# Minibinder design against Dermatophilus congolensis CmtR

Target, the HTH-type transcriptional regulator CmtR: MTSAPTASASPSTSHSEADTTAVLIFRSFADRTRLTIIRRLLLGEQRVVELVNHLGLAQSTVSAHIACMRQSCLLHIRHEGRSTYYSLAAPELTRSLLHAAESLIDSLGAITDPRAAEADA

Starting design, an 89-residue minibinder: GAIDEERFERVMEDYLRALAEVLKPPEELGISEEEFEEIVRDLFFEFLEDFEMQTGQEVPESLEDALFAEFLRQYRERAEEAARRRRAQ

Computed backbone of the complex, before any changes:
Amino acid sequence: MTSAPTASASPSTSHSEADTTAVLIFRSFADRTRLTIIRRLLLGEQRVVELVNHLGLAQSTVSAHIACMRQSCLLHIRHEGRSTYYSLAAPELTRSLLHAAESLIDSLGAITDPRAAEADA
Amino acid sequence: GAIDEERFERVMEDYLRALAEVLKPPEELGISEEEFEEIVRDLFFEFLEDFEMQTGQEVPESLEDALFAEFLRQYRERAEEAARRRRAQ
């Protein structure tokens, strides 16, 4: 209860405002299709047609999710003629976030299975 | 030289419907109208590429400006409708 350091992380933002921003970030990641696309983009720059060929998804689906991530500033864009190449704006931070999520999933799975606990009740 | 207009409209409607389910209006993210139109223009060219691959038809360059204007208009309408639905919750 004592000795908590002064909240010295640079933001003077209330926890409510930081939570709002975090929600927007997590929403950008919170889609099974977008996670799949992100994992491909960790391998390098891609056009939508290349993502479609590798993932077997409809192009409208891939383009919509790319646009969502682009609108949220998660992507860098490079144009070559009419072609647009997409890459992650912060690939190492994105990789770290995904690894942290995987670690959390492993930790929670090792502790308890909510459905098994409910069945015992 | 003309493209199959009925098929073009059908493919475009499906494409825009998918976009509108995911893509938020620019004011929710604080981007300029100029940035928004750049995003939509890139989406438009991706749509054209998809249409040309699906159909084997080539969209003439002379039609691109008019088709982009229509694509942008329809996208804005669908995005605004989706935003209204979210606020009416």
């Amino acid at each position: 209860m004592t000795s908590a350091p002064t909240a010295s992380a640079s933001p003077s933002t209330s926890h409510s405002e930081a939570d709002t921003t975090a929600v927007l970030i997590f929403r950008s990641f919170a889609d099974r299709t977008r996670l799949t696309i992100i994992r491909r983009l960790l391998l390098g720059e891609q056009r939508v047609v290349e993502l479609v060929n590798h993932l077997g998804l409809a192009q409208s689906t891939v383009s919509a999710h790319i646009a969502c991530m682009r609108q949220s500033c998660l992507l860098h864009i490079r144009h070559e003629g009419r072609s647009t190449y997409y890459s992650l704006a912060a690939p190492e931070l994105t990789r770290s976030l995904l690894h942290a999520a995987e670690s959390l999933i492993d930790s929670l799975g090792a502790i308890t299975d909510p459905r098994a606990a409910e069945a015992d009740a | 030289g003309a493209i199959d207009e009925e098929r073009f409209e059908r493919v475009m409607e499906d494409y825009l419907r998918a976009l509108a389910e995911v893509l938020k209006p620019p004011e929710e993210l604080g981007i300029s109208e100029e940035e928004f139109e750049e995003i939509v223009r890139d989406l438009f060219f991706e749509f054209l590429e998809d249409f040309e691959m699906q159909t084997g038809q080539e969209v003439p360059e002379s039609l691109e400006d008019a088709l982009f204007a229509e694509f942008l208009r329809q996208y804005r309408e669908r995005a605004e409708e989706a935003a209204r639905r979210r606020r009416a919750q």

The site on CmtR includes a helical stretch from Gln59 to Gln71, a neighbouring patch around Val48 and Val49, and strand residues His79, Thr84 and Tyr86. The target's Arg47, Arg70 and Arg82 supply positive charge. The binder meets this surface mainly with its first two helices and the loop between them.

All structures and outcomes here are model predictions, with no experimental testing behind them. Each variant changes one binder residue and is compared with the working design, the best sequence so far.

## 1. p.Phe47Trp

Phe47, in the binder's second helix, has no consistent contact with the target. With tryptophan there, predicted binding is about the same, and the change is not kept. The larger ring only grazes the target's Gln59, while the binder's Val22 and Leu23 lose some packing.

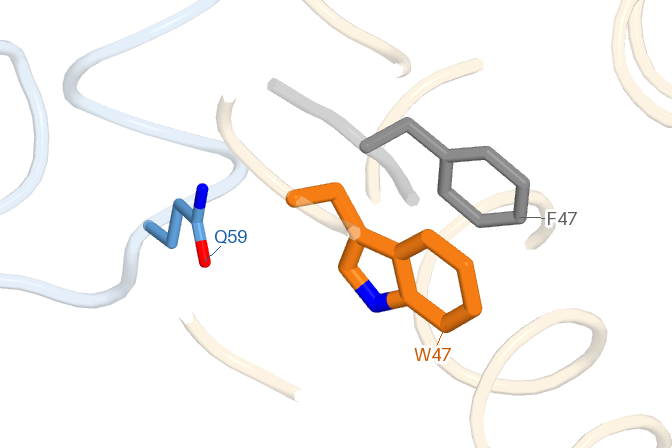
Close-up of p.Phe47Trp beside Gln59, with the old side chain in gray, the new one in orange and target residues in blue. Throughout, dashed lines are the polar contacts of just the one model drawn; some don't hold up in repeat predictions, and the text doesn't count them.

## 2. p.Val22Ile

Val22, in the binder's first helix, rests against the target's Ala64 and Cys68. The modelled interaction is essentially unchanged, so valine stays. Isoleucine holds Ala64 but not Cys68, and the binder's Tyr15 stops packing against target Ser63. The extra carbon seems tolerated without adding anything.

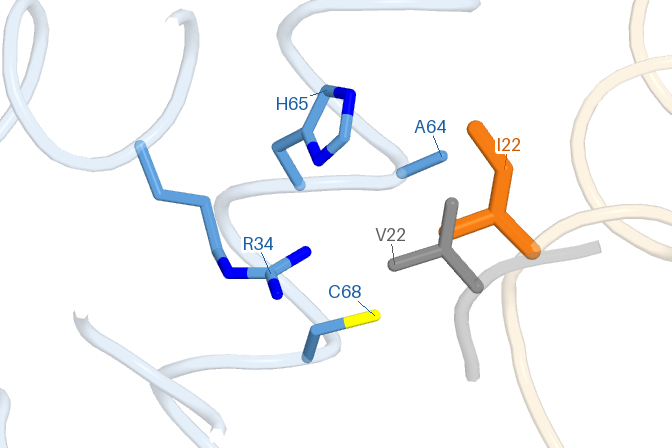
p.Val22Ile with target Arg34, Ala64, His65 and Cys68.

## 3. p.Phe45Leu

Phe45, in the second helix, lies against the target's Arg82. The leucine variant is predicted to bind worse and is dropped. Leu45 makes no lasting target contact, although the binder's Ile39 now reaches target Gln71. Aromatic rings pair well with arginine, but that loss alone may not explain the result.

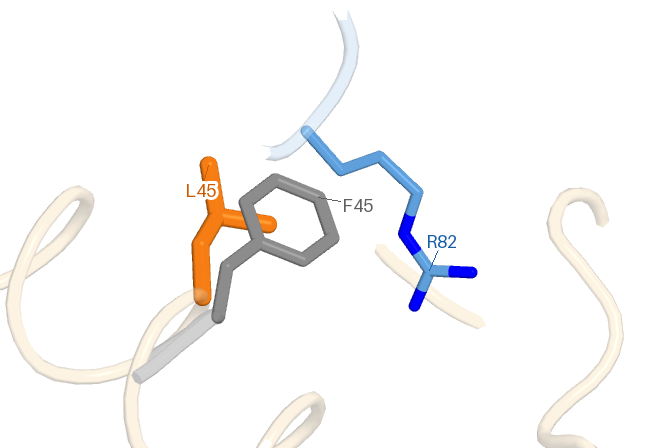
p.Phe45Leu next to target Arg82.

## 4. p.Ile39Val

Second-helix Ile39 packs against the target's Arg70. Shortening it leaves the predicted stability of the complex about level, and the working design stands. Valine only brushes Arg70, and the binder's Val22 and Leu23 lose some contact, while its Glu64 gains packing against target Arg82. Close packing at position 39 appears dispensable.

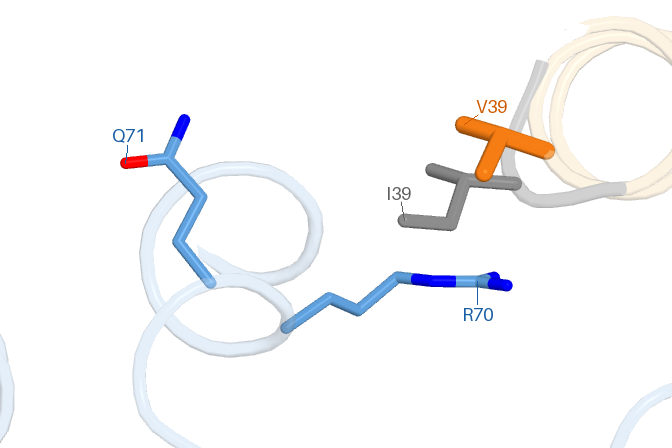
p.Ile39Val with target Arg70 and Gln71.

## 5. p.Glu64Lys

Glu64, in the binder's third helix, forms a salt bridge with the target's Arg82. Reversing its charge is predicted to destabilize the complex, so glutamate stays. Lysine puts a positive charge near the arginine, and repulsion is the likely cost. New contacts elsewhere, including a bridge from binder Glu61 to Arg82, apparently fail to compensate.

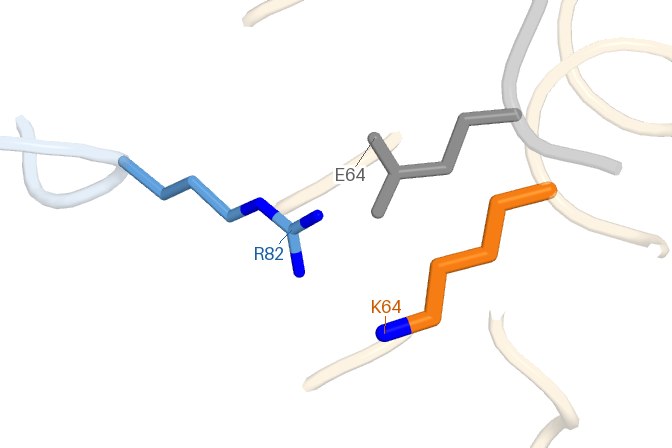
p.Glu64Lys beside target Arg82.

## 6. p.Asp50Leu

Asp50, in the second helix, sits against the target's Gln59. The modelled interaction gets weaker with leucine, and the change is discarded. The new side chain hardly reaches Gln59. A short polar residue may suit this polar neighbour better than a bulkier hydrocarbon.

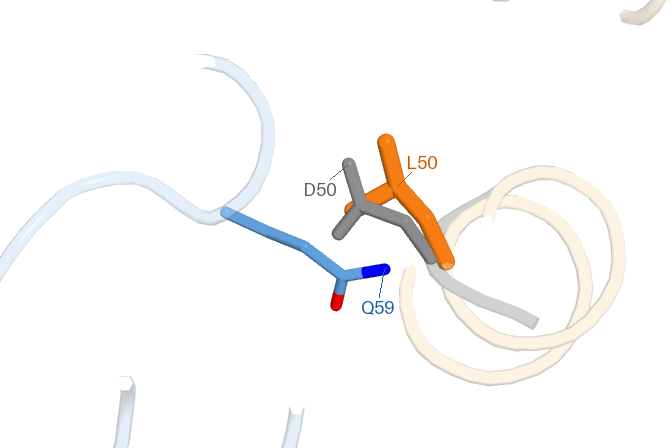
p.Asp50Leu beside target Gln59.

## 7. p.Glu46Asp

Second-helix Glu46 packs against the target's Val48 and Tyr86, and hydrogen-bonds to Ser63, Tyr86 and the backbone of Gln59. The aspartate variant is predicted to bind better and becomes the working design.

Asp46 retains these contacts except the bond to Ser63. Elsewhere, binder Glu49 gains a hydrogen bond to target Ser83, and binder Leu43 leaves target Ala67. Aspartate offers the same carboxylate on a shorter, less flexible arm, which may let the helix seat more comfortably.

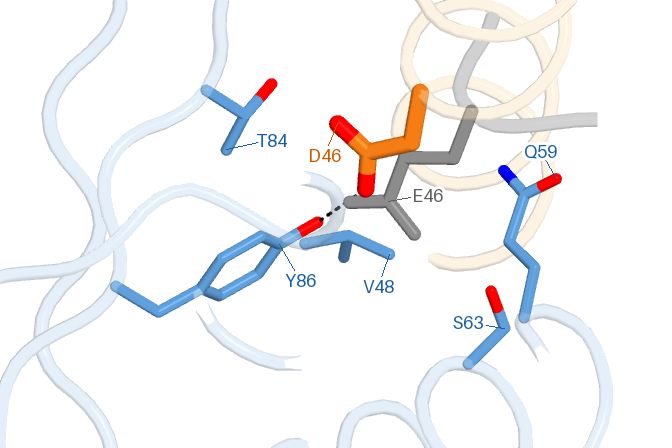
p.Glu46Asp among target Val48, Gln59, Ser63, Thr84 and Tyr86.

## 8. p.Val59Gln

The binder's Val59, in the loop after its second helix, makes only glancing contact with target Arg82. Glutamine has no appreciable effect on predicted binding and is not adopted. It finds no stable partner on the target, as fits a position at the margin of the interface.

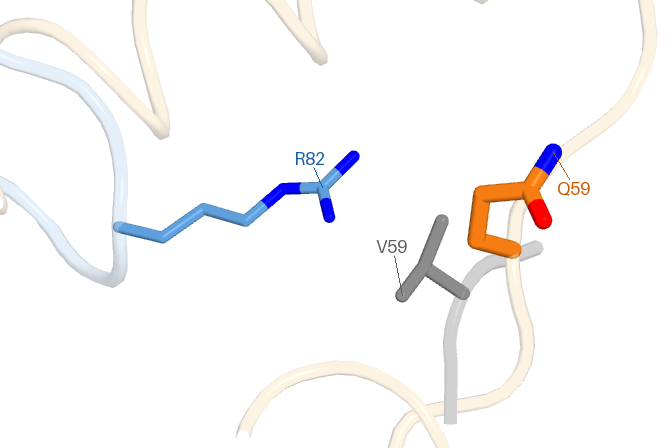
p.Val59Gln near target Arg82.

## 9. p.Leu19Asn

In the working design, first-helix Leu19 packs against the target's Ser63 and Ala64. The asparagine variant is expected to be a far weaker binder and is rejected. It cannot be placed reliably on the target, so its contacts are unknown. A polar amide may be a poor substitute for leucine's nonpolar packing, either at the interface or within the binder.

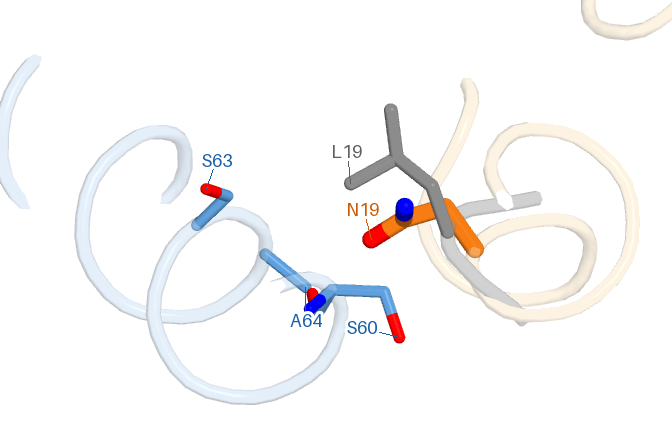
p.Leu19Asn with target Ser60, Ser63 and Ala64.

## 10. p.Leu23Ile

Leu23, in the loop after the binder's first helix, rests on the target's Ala67. Its isomer is predicted to bind worse, and leucine is retained. Isoleucine still packs against Ala67, so the contacts do not explain the drop. Branching closer to the backbone might fit this loop less well.

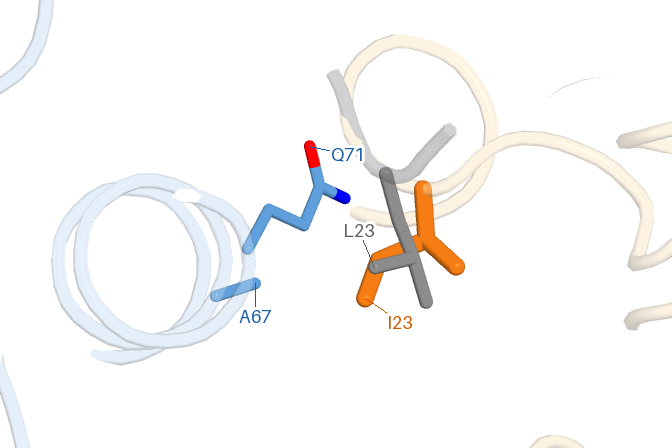
p.Leu23Ile with target Ala67 and Gln71, the old binder superimposed on the new pose.

## 11. p.Leu23Ala

This change cuts the same leucine, which touches target Ala67, back to a methyl group. The modelled interaction gets weaker, and Leu23 stays. Alanine loses Ala67 and only skims target Gln71, although binder Val22 gains a backbone hydrogen bond to that glutamine. Together with the isoleucine result, this suggests that both leucine's reach and its shape matter.

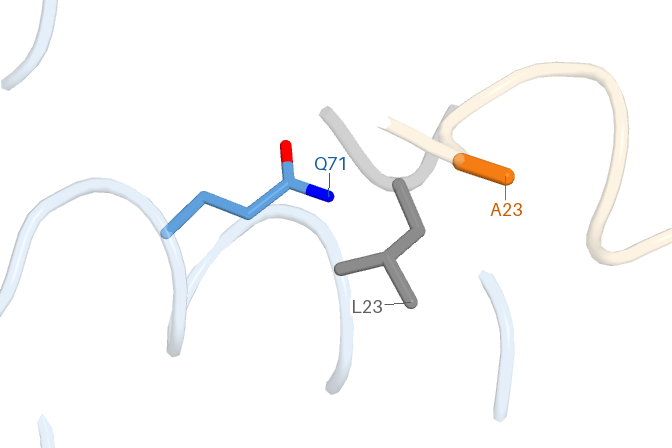
p.Leu23Ala with target Gln71, the old binder superimposed on the new pose.

## 12. p.Leu19His

Histidine replaces the leucine that lies against target Ser63 and Ala64. It is predicted to destabilize the complex severely and is not carried forward. As with asparagine, no dependable binding pose emerges. Polar side chains of different sizes both fare badly, suggesting that the position needs nonpolar character.

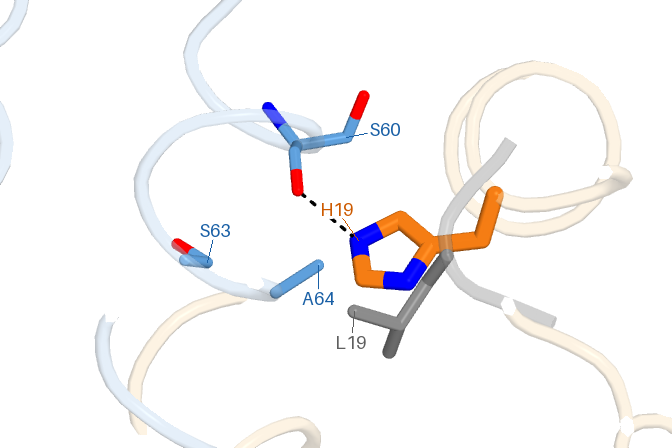
p.Leu19His with target Ser60, Ser63 and Ala64.

## 13. p.Glu64Asp

The binder's Glu64, salt-bridged to target Arg82, is shortened while keeping its charge. The variant is predicted to bind far worse and is set aside. Its position on the target is uncertain, leaving no contacts to explain so large a loss. Aspartate's lower preference for helices could contribute, but that is conjecture.

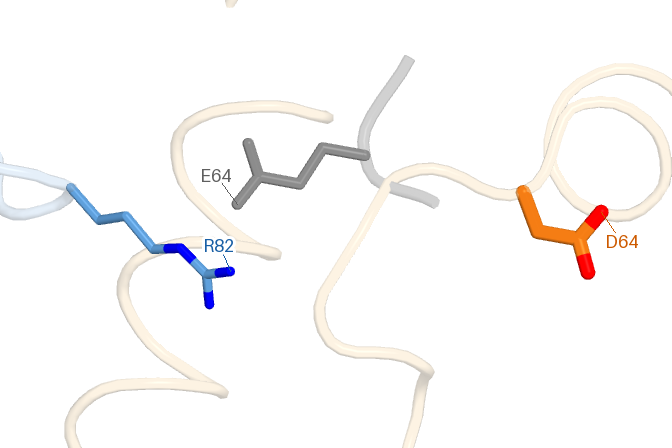
p.Glu64Asp with target Arg82, the variant superimposed on the earlier design's pose.

## 14. p.Asp42Gly

Asp42, in the second helix, forms a salt bridge with the target's Arg70 and both packs against and hydrogen-bonds to His79. With glycine, the modelled interaction gets much weaker, so aspartate remains.

Gly42 comes only fleetingly near target His79, Thr84 and Tyr86. Other binder residues gain contact with target Arg82, but Tyr15 loses target Gln59 and Glu49 loses its bond to target Ser83. Removing the carboxylate probably costs a polar anchor, and glycine may also loosen the helix.

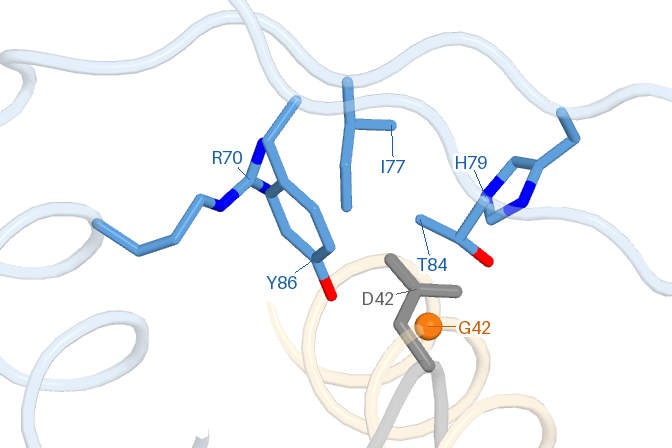
p.Asp42Gly among target Arg70, Ile77, His79, Thr84 and Tyr86.

## 15. p.Phe45Asn

The binder's Phe45, lying against target Arg82, becomes a small polar residue. Predicted binding holds roughly steady, and the working design is unchanged. Asparagine scarcely meets Arg82, while binder Asp42 gains packing against target Thr84 and binder Glu64 against Arg82. The ring therefore seems replaceable. Leucine was tried before p.Glu46Asp, and the contacts do not settle why it fared worse.

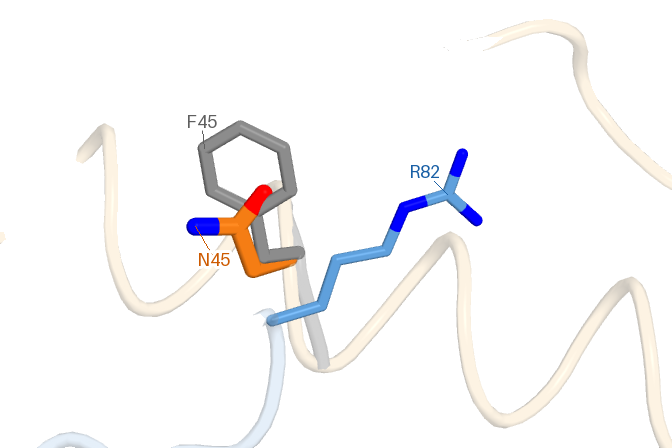
p.Phe45Asn next to target Arg82.

## 16. p.Tyr15Ile

First-helix Tyr15 packs against the target's Gln59, Ser60 and Ser63, and hydrogen-bonds to Ser63. The isoleucine variant is expected to be a much stronger binder and becomes the working design, carrying p.Glu46Asp with it.

Ile15 keeps Gln59 and Ser60 but gives up Ser63. Along the second helix, binder Asp50 now packs against target Val52, and binder Gln54 hydrogen-bonds to target Asn53. Removing the bulky ring may let that helix settle closer, outweighing the lost hydrogen bond.

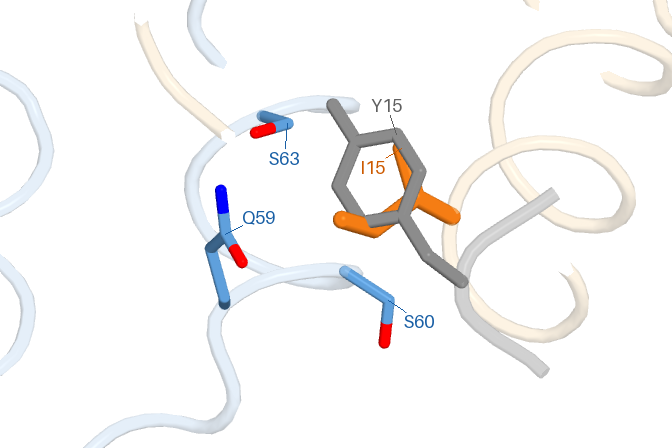
p.Tyr15Ile with target Gln59, Ser60 and Ser63.

## 17. p.Glu49Trp

Second-helix Glu49 packs against the target's Arg47 and Val49, forms a salt bridge with Arg47 and hydrogen-bonds to Ser83. Tryptophan is predicted to destabilize the complex and is not kept.

The indole packs against Ser83 and hydrogen-bonds to it and to the Arg82 backbone, but leaves Arg47 and Val49. Binder Glu52 also loses a salt bridge to target Arg82. The charge pairs are probably worth more than the new contacts.

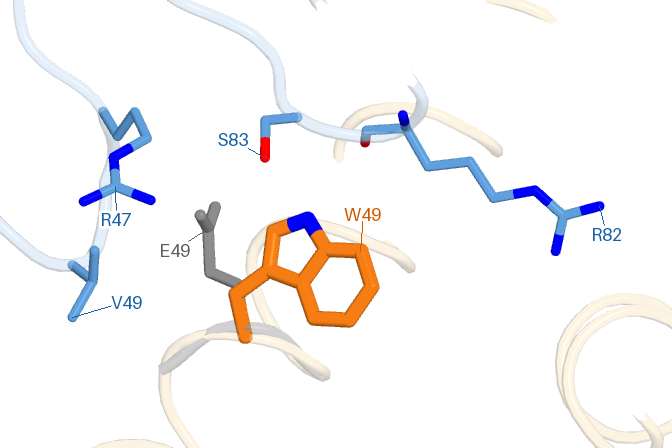
p.Glu49Trp among target Arg47, Val49, Arg82 and Ser83.

## 18. p.Glu64Tyr

The binder's Glu64, still paired with target Arg82, is exchanged for an aromatic residue. The modelled interaction is about as strong as before, and glutamate stays. Tyrosine packs against the arginine, which may make up for the missing salt bridge. Given the aspartate result, negative charge here appears neither necessary nor sufficient.

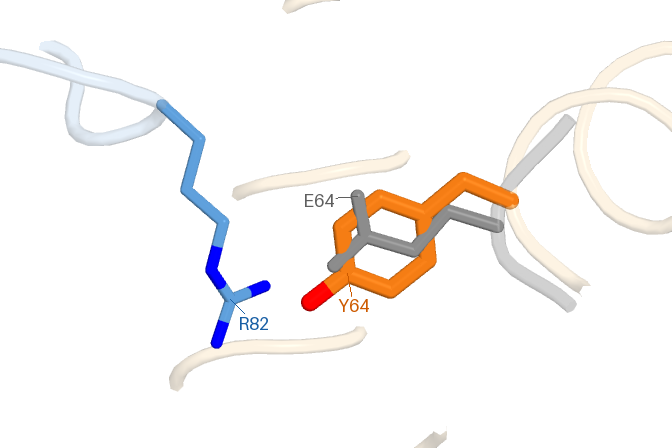
p.Glu64Tyr beside target Arg82.

## 19. p.Ala18Met

Ala18, in the first helix, touches the target's Ser60. The methionine variant is predicted to bind about equally well and is not adopted. It keeps Ser60 and extends to target Thr61 and Ala64. There seems to be room for a longer side chain, though the added contact may only offset the cost of restraining it.

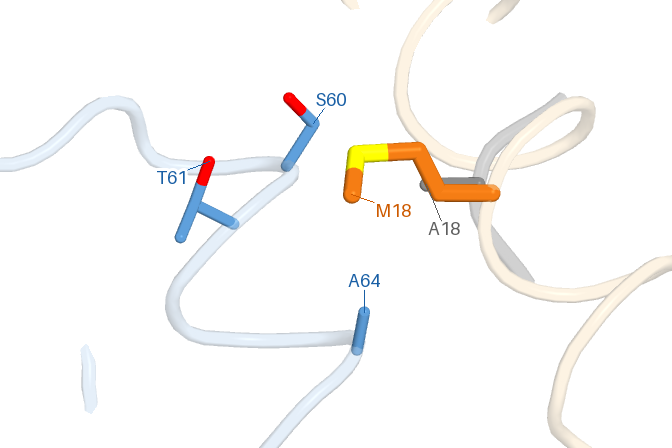
p.Ala18Met with target Ser60, Thr61 and Ala64.

## Final design

The best design is variant 16, p.Tyr15Ile + p.Glu46Asp. It is predicted to bind far better than the starting design, and its interface is modelled with confidence.

Final sequence: GAIDEERFERVMEDILRALAEVLKPPEELGISEEEFEEIVRDLFFDFLEDFEMQTGQEVPESLEDALFAEFLRQYRERAEEAARRRRAQ

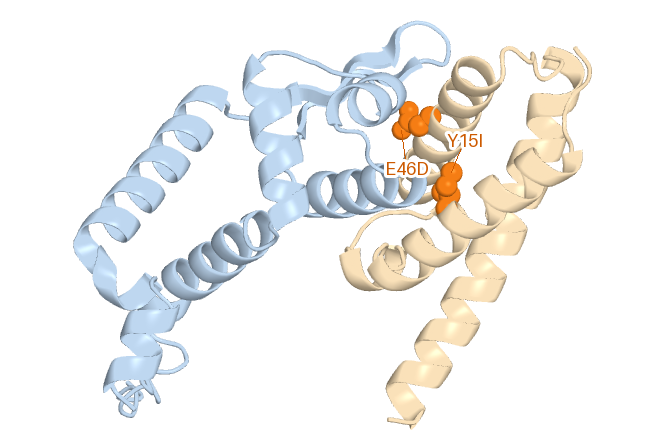
The whole final complex, with the target in pale blue, the binder in pale orange and side chains that differ from the start as orange spheres.

## What CmtR wants from a binder

The predictions favor acidic side chains along the binder's second helix. Asp42 pairs with target Arg70 and His79, and Glu49 with target Arg47 and Ser83. Aspartate is preferred to glutamate at position 46, against target Val48, Gln59 and Tyr86, and to leucine at position 50, beside target Gln59.

Along the target helix from Gln59 to Gln71, they favor aliphatic residues of the right shape: isoleucine over tyrosine at binder position 15, and leucine at 19 and 23. Leu19 is not among the final design's steady contacts, so part of its role may be structural.

Near target Arg82, binder position 64 accepts glutamate or tyrosine, and position 45 phenylalanine or asparagine. The changes tried at binder positions 18, 22, 39, 47 and 59 make little predicted difference.

The predictions argue against polar residues at binder position 19, isoleucine or alanine at 23, glycine at 42, leucine at 45 or 50, tryptophan at 49, and lysine or aspartate at 64.